Interviewer: A phenylalanine, flanked by glutamates on one side and a nearby proline on the other, marks this site on a HigA family addiction module antidote protein. The binder is an 80-residue miniprotein.

Target sequence: MRTLGYVTPGDVLREEFLEPLAISGRQLARDIGVAPNRISQLLKGERSVTAETALLLAKRFETSPEFWLNLQNSHDLEKARDKLSASGLSFPEWGPHSSVL

Starting binder: QLPAERRDRIAEAALEFALEDALRRHPDDRERREKIRAFYDIDRERNEEAFAEFEASGGPPSPTLLSRAFLRAFLEFARQ

Computed backbone of the complex, before any changes:
């Protein structure tokens, strides 16, 4: 069980884009041409951001596609590190400003 | 309604990747710093502590210095 939970791209989409702009998930689905269930699952953290979704979100919100993909990658890496560390593995720091997990 | 700590973590992640996005789109290090500095100057009153932290480290401001309004404005700036 995570103590604070992981940040998903859906969390960022809901809290930093949809809520402040008063855009519903249904409206977003219409705006970018996808089924409402795909947006619903993304917001719940049940669906990962794919490259296609990253492009659509980037166009809608004027970010880069990498903004969304990097959120997904960071989530996936944090989750995987926690799982593997629980099994006894450790990992080096990967860059000049890496933080300790 | 999310707990404040949870919302702060979400805002921090958004800011971190917005900064990375801005840095990627401005490959010259001096140009990147000038663009980010100009952004902090746009709303100096709300950004004073975040601006000081950026000047000292060049990294993302801490979550305790962020406001949702500042993050929103910075995400808009990073898209330019």

How do they meet?

Designer: The structures and binding effects here are all inferred by computation, not observed. The binder's first helix runs along the target's Val7, Val12, Phe67 and Leu71. Its third helix faces that phenylalanine, the target's Phe17, along with Glu15, Glu16 and Pro20. Each trial makes one swap in the reference, meaning the best design so far.

Interviewer: What happens with T64S, in the binder's third helix?

Designer: It is predicted to be neutral. Neither threonine nor serine keeps steady contact with the target, so losing a methyl group changes little. The starting design remains the reference.

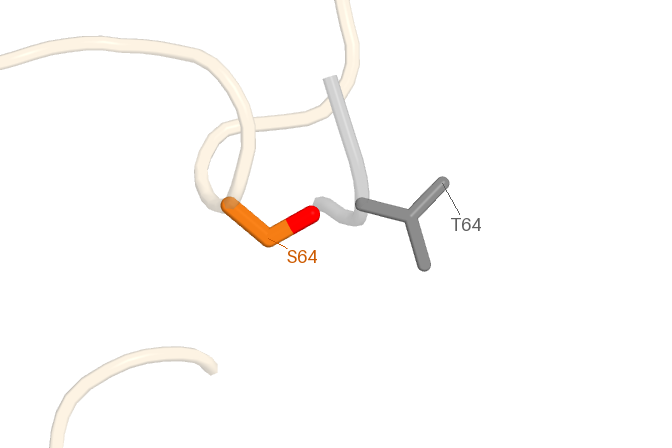
T64S, with the old side chain gray and the new one orange; target residues, blue in these close-ups, are too distant to appear. Here and below, any dashes link polar atoms that lie close in one sampled model; the text counts only contacts that most of the models share.

Interviewer: And L75I, further along that helix?

Designer: The modelled interaction is about as strong as before. Leucine lies against the target's Phe17 and Phe67, while isoleucine keeps Phe17 and exchanges Phe67 for Glu16. The two hydrophobic shapes seem to serve similarly, and Leu75 stays.

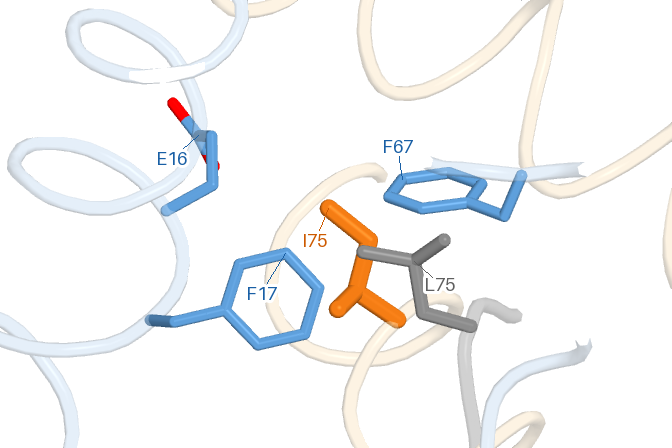
L75I beside the target's Glu16, Phe17 and Phe67.

Interviewer: What about F17A, in the binder's first helix?

Designer: That is predicted to improve binding. The binder's phenylalanine touches the target's Phe67, Asn70, Leu71 and Ser74, whereas alanine retains only Phe67 and Leu71. Meanwhile, the binder's Leu71 reaches the target's Phe17. Removing the bulky ring may let the helices settle more comfortably. This design becomes the reference.

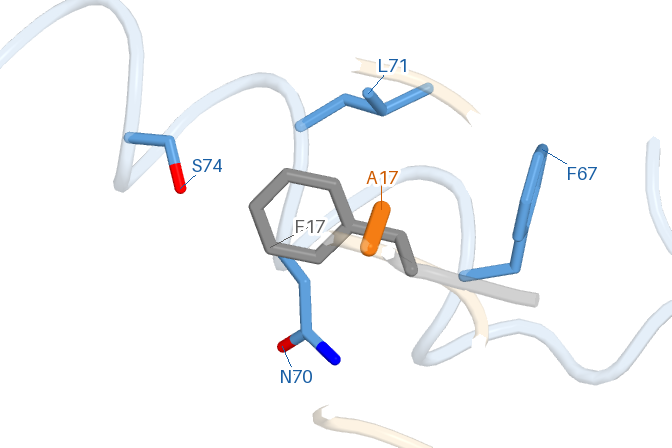
F17A with the target's Phe67, Asn70, Leu71 and Ser74.

Interviewer: How does R68H fare, in the third helix?

Designer: The modelled interaction gets much stronger. Arginine forms salt bridges to the target's Glu15 and Glu19, hydrogen-bonds to the Glu15 backbone and touches Pro20. Histidine instead bonds to the Glu16 backbone and nestles against Phe17, Pro20 and Leu21. A compact ring with polar nitrogens plausibly suits this hydrophobic patch edged by backbone. The binder's Ser67 also gains a hydrogen bond to the target's Glu16. His68 joins Ala17 in the reference.

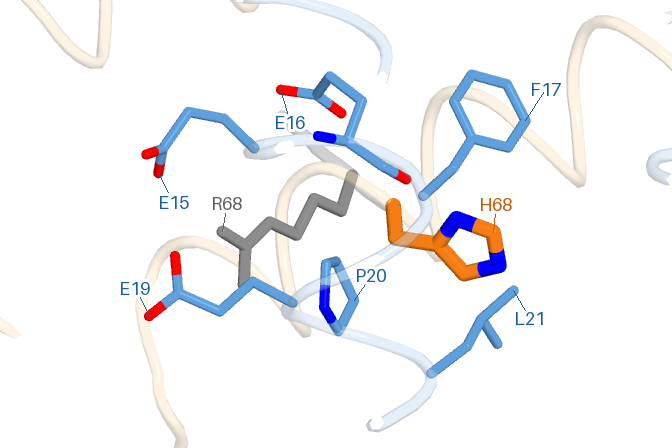
R68H among the target's Glu15, Glu16, Phe17, Glu19, Pro20 and Leu21.

Interviewer: What does R9A do in the first helix?

Designer: It is predicted to destabilize the complex severely. Arginine rests on the target's Val7 and pairs with Glu78, but alanine only grazes Val7. Length and charge disappear together, so this trial cannot say which matters. The swap is dropped.

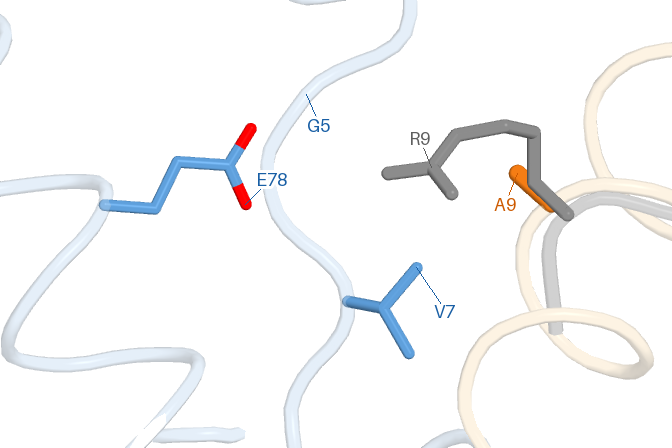
R9A near the target's Gly5, Val7 and Glu78.

Interviewer: And R6M, a turn earlier?

Designer: Predicted binding is greatly impaired. Arginine hydrogen-bonds to the backbone of the target's Leu4 and Tyr6 and forms a salt bridge with Asp11. Methionine merely leans on Val7, and the binder shifts position. It has length but no charge or side-chain donors, which this loop seems to need. Arg6 stays.

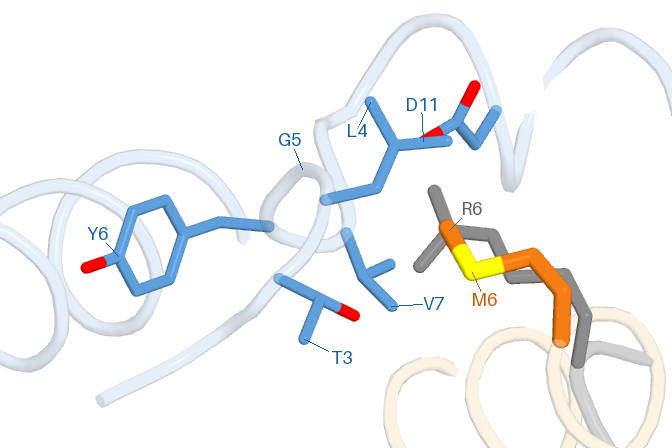
R6M beside the target's Leu4, Gly5, Tyr6, Val7 and Asp11.

Interviewer: What about A14G, midway along that helix?

Designer: It is predicted to be strongly deleterious. Alanine's methyl group sits against the target's Val12, while glycine only brushes Val12, Phe67 and Leu71. Glycine probably leaves a gap, and it also tends to loosen helices. The reference keeps Ala14.

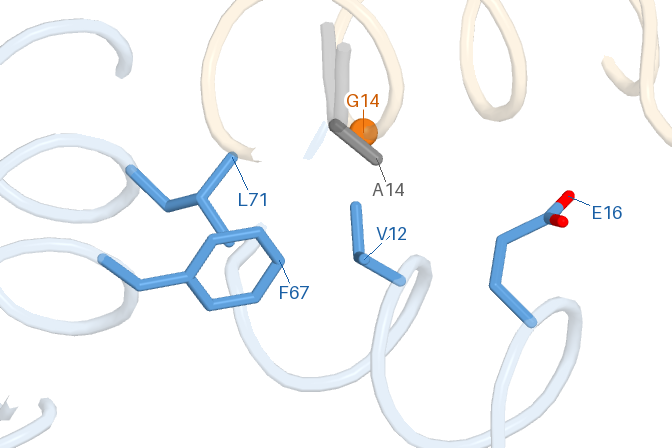
A14G with the target's Val12, Glu16, Phe67 and Leu71.

Interviewer: What comes of N47K, in the binder's second helix?

Designer: The swap is predicted to stabilize the complex. Neither residue has a steady target contact, though the binder's Ala14 newly touches the target's Glu16. Lysine generally favors helices more than asparagine does, so the effect could be indirect, but the contacts don't explain it. Lys47 is carried forward into the reference.

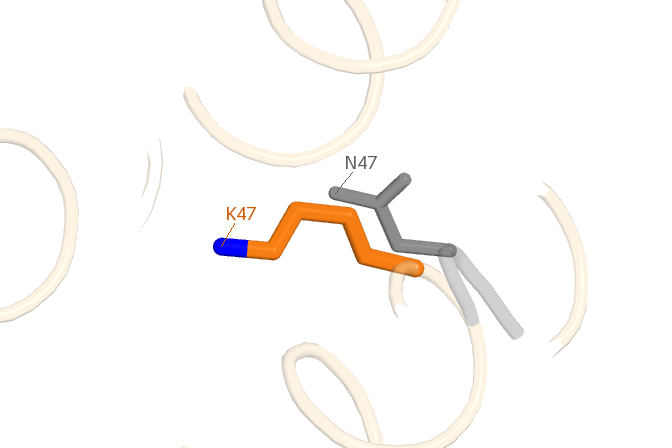
N47K, with no target residue near enough to draw.

Interviewer: Back in the first helix, how about A17V?

Designer: The modelled interaction gets weaker. Valine still touches the target's Phe67 and Leu71, but the backbone hydrogen bond to Asn70 gives way to simple packing. With both phenylalanine and valine trailing alanine, the position appears to prefer a small side chain. Ala17 stays.

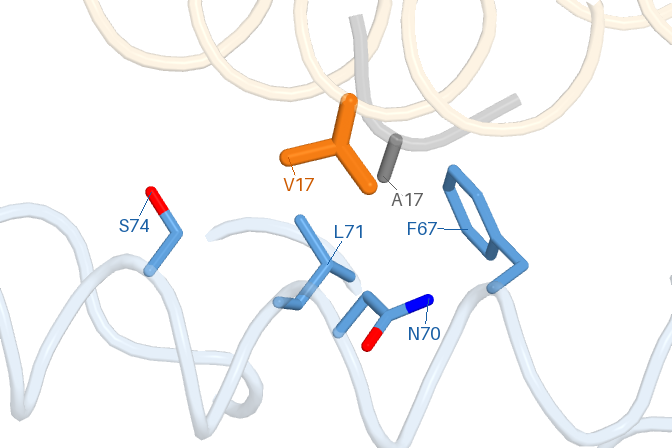
A17V against the target's Phe67, Asn70, Leu71 and Ser74.

Interviewer: And L71N, in the binder's third helix?

Designer: That is predicted to impair binding sharply. The binder's leucine packs against the target's Phe17 and Phe67. Asparagine holds no steady contact, and the binder moves. A shorter, polar side chain is probably a poor match for those aromatic rings, so the swap is set aside.

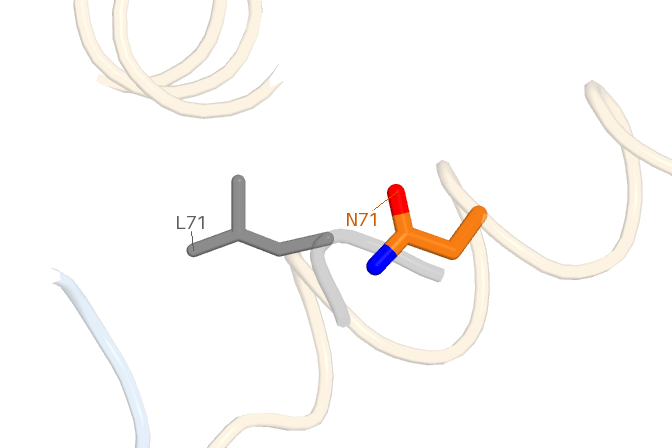
L71N, with the old binder laid onto the new pose and no target residue close enough to draw.

Interviewer: What does L23Q do, late in the first helix?

Designer: It is predicted to destabilize the complex considerably. Neither side chain steadily touches the target, yet the pose shifts and the binder's Ala17 loses its hydrogen bond to the target's Asn70. Leucine may support the binder's own fold, though the contacts cannot establish that. Leu23 remains.

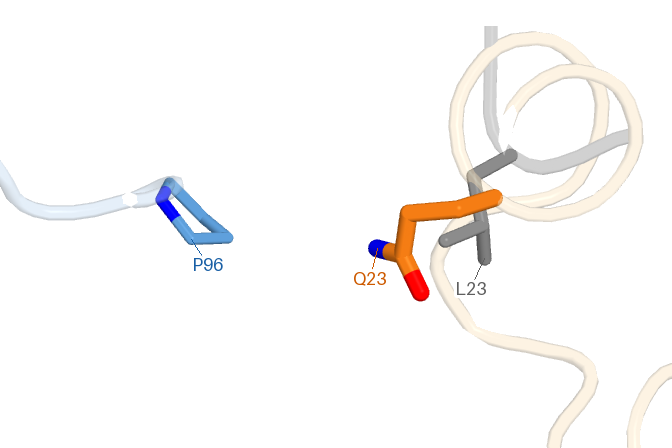
L23Q with the target's Pro96.

Interviewer: What about L75R, in the third helix?

Designer: The modelled interaction becomes far weaker. In the current reference, leucine only skims the target's Thr63. Arginine adds a hydrogen bond to the Glu62 backbone, but the binder's Leu71 loses the target's Phe67, and its Arg72 loses the target's Phe61 backbone. Unlike isoleucine, a long charged residue seems to disturb its neighbors. The reference is unchanged.

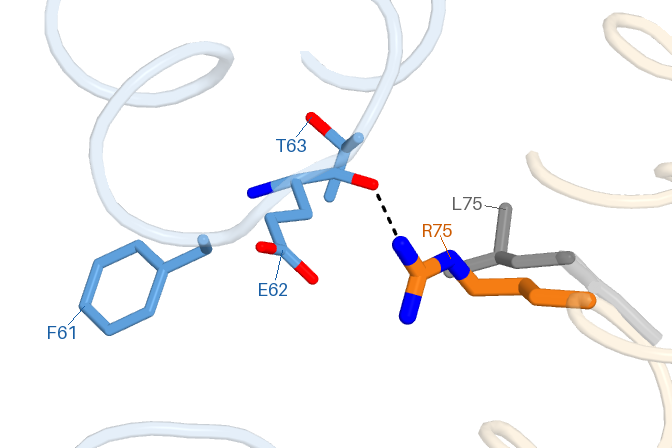
L75R near the target's Phe61, Glu62 and Thr63.

Interviewer: And T64Y, near the start of that helix?

Designer: It is predicted to be deleterious. Threonine by now touches the target's Pro20. Tyrosine keeps that contact, reaches Glu19 and hydrogen-bonds to Glu15, but the binder's Leu65 comes off Pro20. The large ring may crowd this edge despite its added contacts. Thr64 stays.

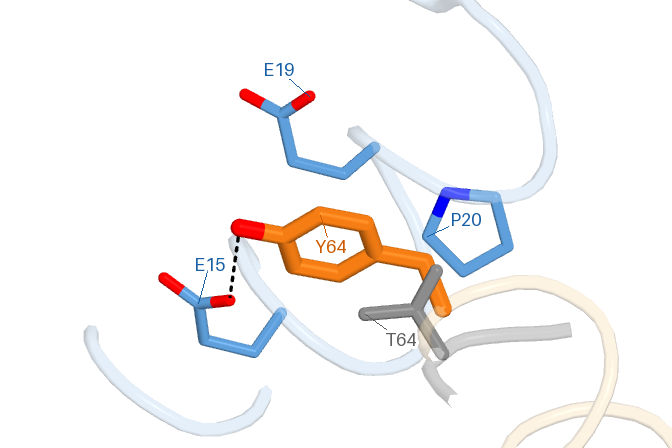
T64Y beside the target's Glu15, Glu19 and Pro20.

Interviewer: How does R72M turn out, also in the third helix?

Designer: Predicted binding is essentially unchanged. Arginine hydrogen-bonds to the backbone of the target's Phe61 and Glu62, whereas methionine makes only glancing contact with them and Phe17. Those bonds apparently bring little net benefit, perhaps because water competes for them. The reference keeps Arg72.

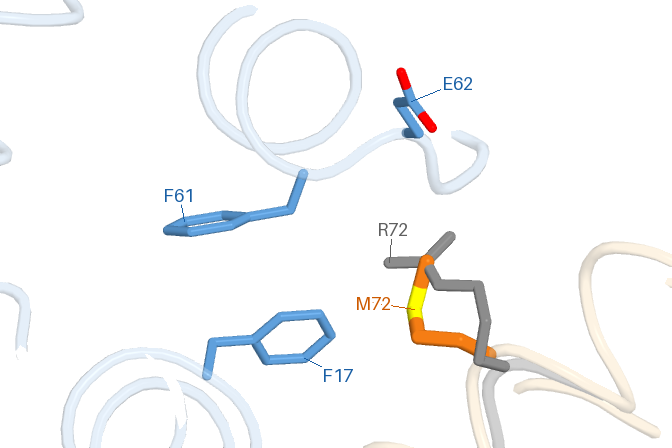
R72M with the target's Phe17, Phe61 and Glu62.

Interviewer: What about R9Q, in the first helix?

Designer: This swap is predicted to be neutral. Like arginine, glutamine packs against the target's Leu4 and Val7 and bonds to the Gly5 backbone. It gives up the Glu78 salt bridge, but also avoids placing a positive charge near the target's Arg2. Set beside alanine, this suggests that reach and hydrogen bonding matter more than charge. Arg9 remains in the reference.

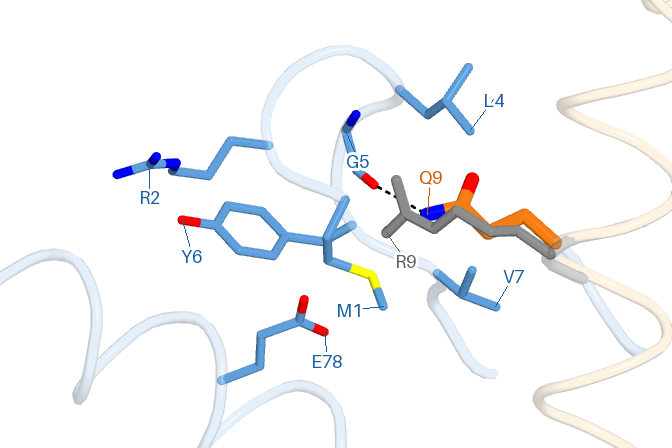
R9Q among the target's Arg2, Leu4, Gly5, Val7 and Glu78.

Interviewer: And L71I, in the binder's third helix?

Designer: It is predicted to impair binding greatly. Isoleucine touches the target's Glu16 in place of Phe17 and Phe67. Since it loses both rings, as asparagine does, hydrophobicity alone seems insufficient. Leucine branches farther from the backbone, which probably supplies the shape needed, and it stays.

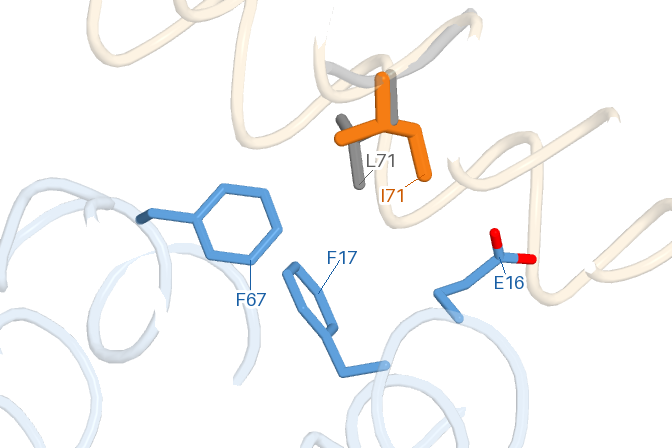
L71I with the target's Glu16, Phe17 and Phe67.

Interviewer: What happens with H68K, a turn earlier?

Designer: The modelled interaction gets much weaker. Lysine forms a salt bridge with the target's Glu16, bonds to the Glu15 backbone and keeps Pro20, but loses Phe17 and Leu21. Like arginine, it appears drawn to the acidic rim at the expense of the hydrophobic patch. His68 is retained.

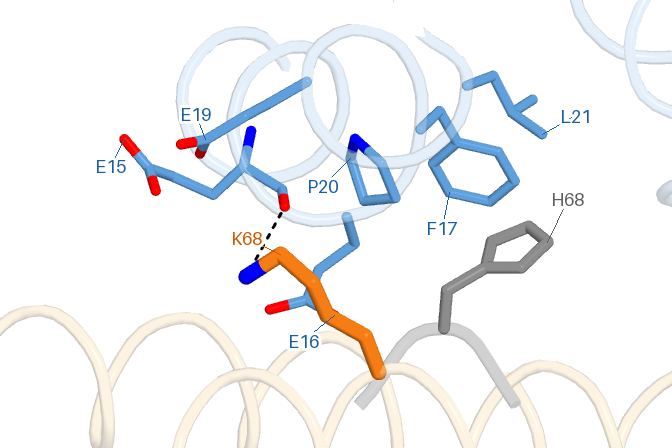
H68K among the target's Glu15, Glu16, Phe17, Pro20 and Leu21.

Interviewer: And H68L at the same position?

Designer: That is predicted to be highly deleterious. Leucine contacts the target's Glu16, Pro20 and Leu21, but misses Phe17 and cannot make histidine's hydrogen bond to the Glu16 backbone. Histidine's advantage seems to lie in combining a flat ring with a hydrogen bond. The reference stands.

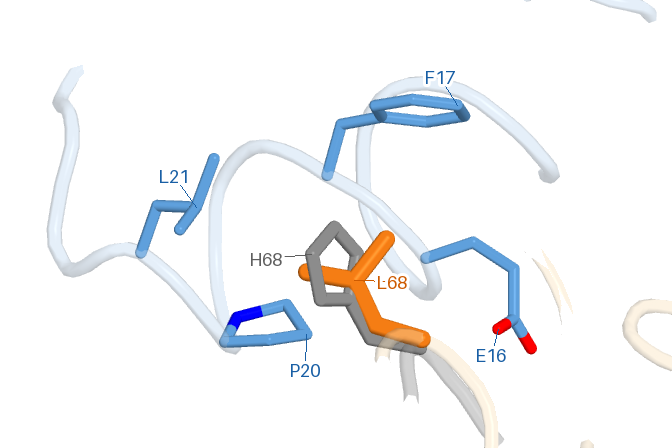
H68L beside the target's Glu16, Phe17, Pro20 and Leu21.

Interviewer: Which design comes out best overall?

Designer: The one carrying F17A, R68H and N47K. It is predicted to bind far better than the starting design, and its modelled interface is confident.

Final binder: QLPAERRDRIAEAALEAALEDALRRHPDDRERREKIRAFYDIDRERKEEAFAEFEASGGPPSPTLLSHAFLRAFLEFARQ

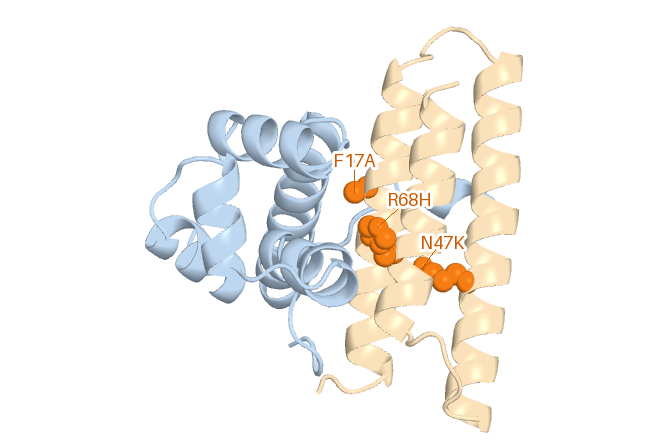
The whole final complex, with the target pale blue, the binder pale orange and the side chains that differ from the start as orange spheres.

Interviewer: So what does this target want from a binder?

Designer: Along the binder's first helix, the predictions favor an arginine at position 6 for the target's Asp11 and nearby loop backbone. Position 9 suits a long hydrogen-bonding side chain, either arginine or glutamine, lying over the target's Val7. Alanines fit at positions 14 and 17, facing the target's Val12, Phe67 and Leu71.

On the third helix, they favor histidine at 68, against the target's Phe17, Pro20 and Leu21, and leucine at 71, spanning the target's Phe17 and Phe67. Position 72 tolerates methionine, while 64 prefers a small residue and 75 a hydrophobic one. Away from direct contact, Leu23 and Lys47 are favored for less certain reasons.

The predictions argue against trimming position 9 to alanine or 14 to glycine, adding bulk at 17 or 64, and putting long positive side chains at 68 or 75. Although this surface is rich in glutamates, a close fit to its hydrophobic patches appears to count for more than extra salt bridges.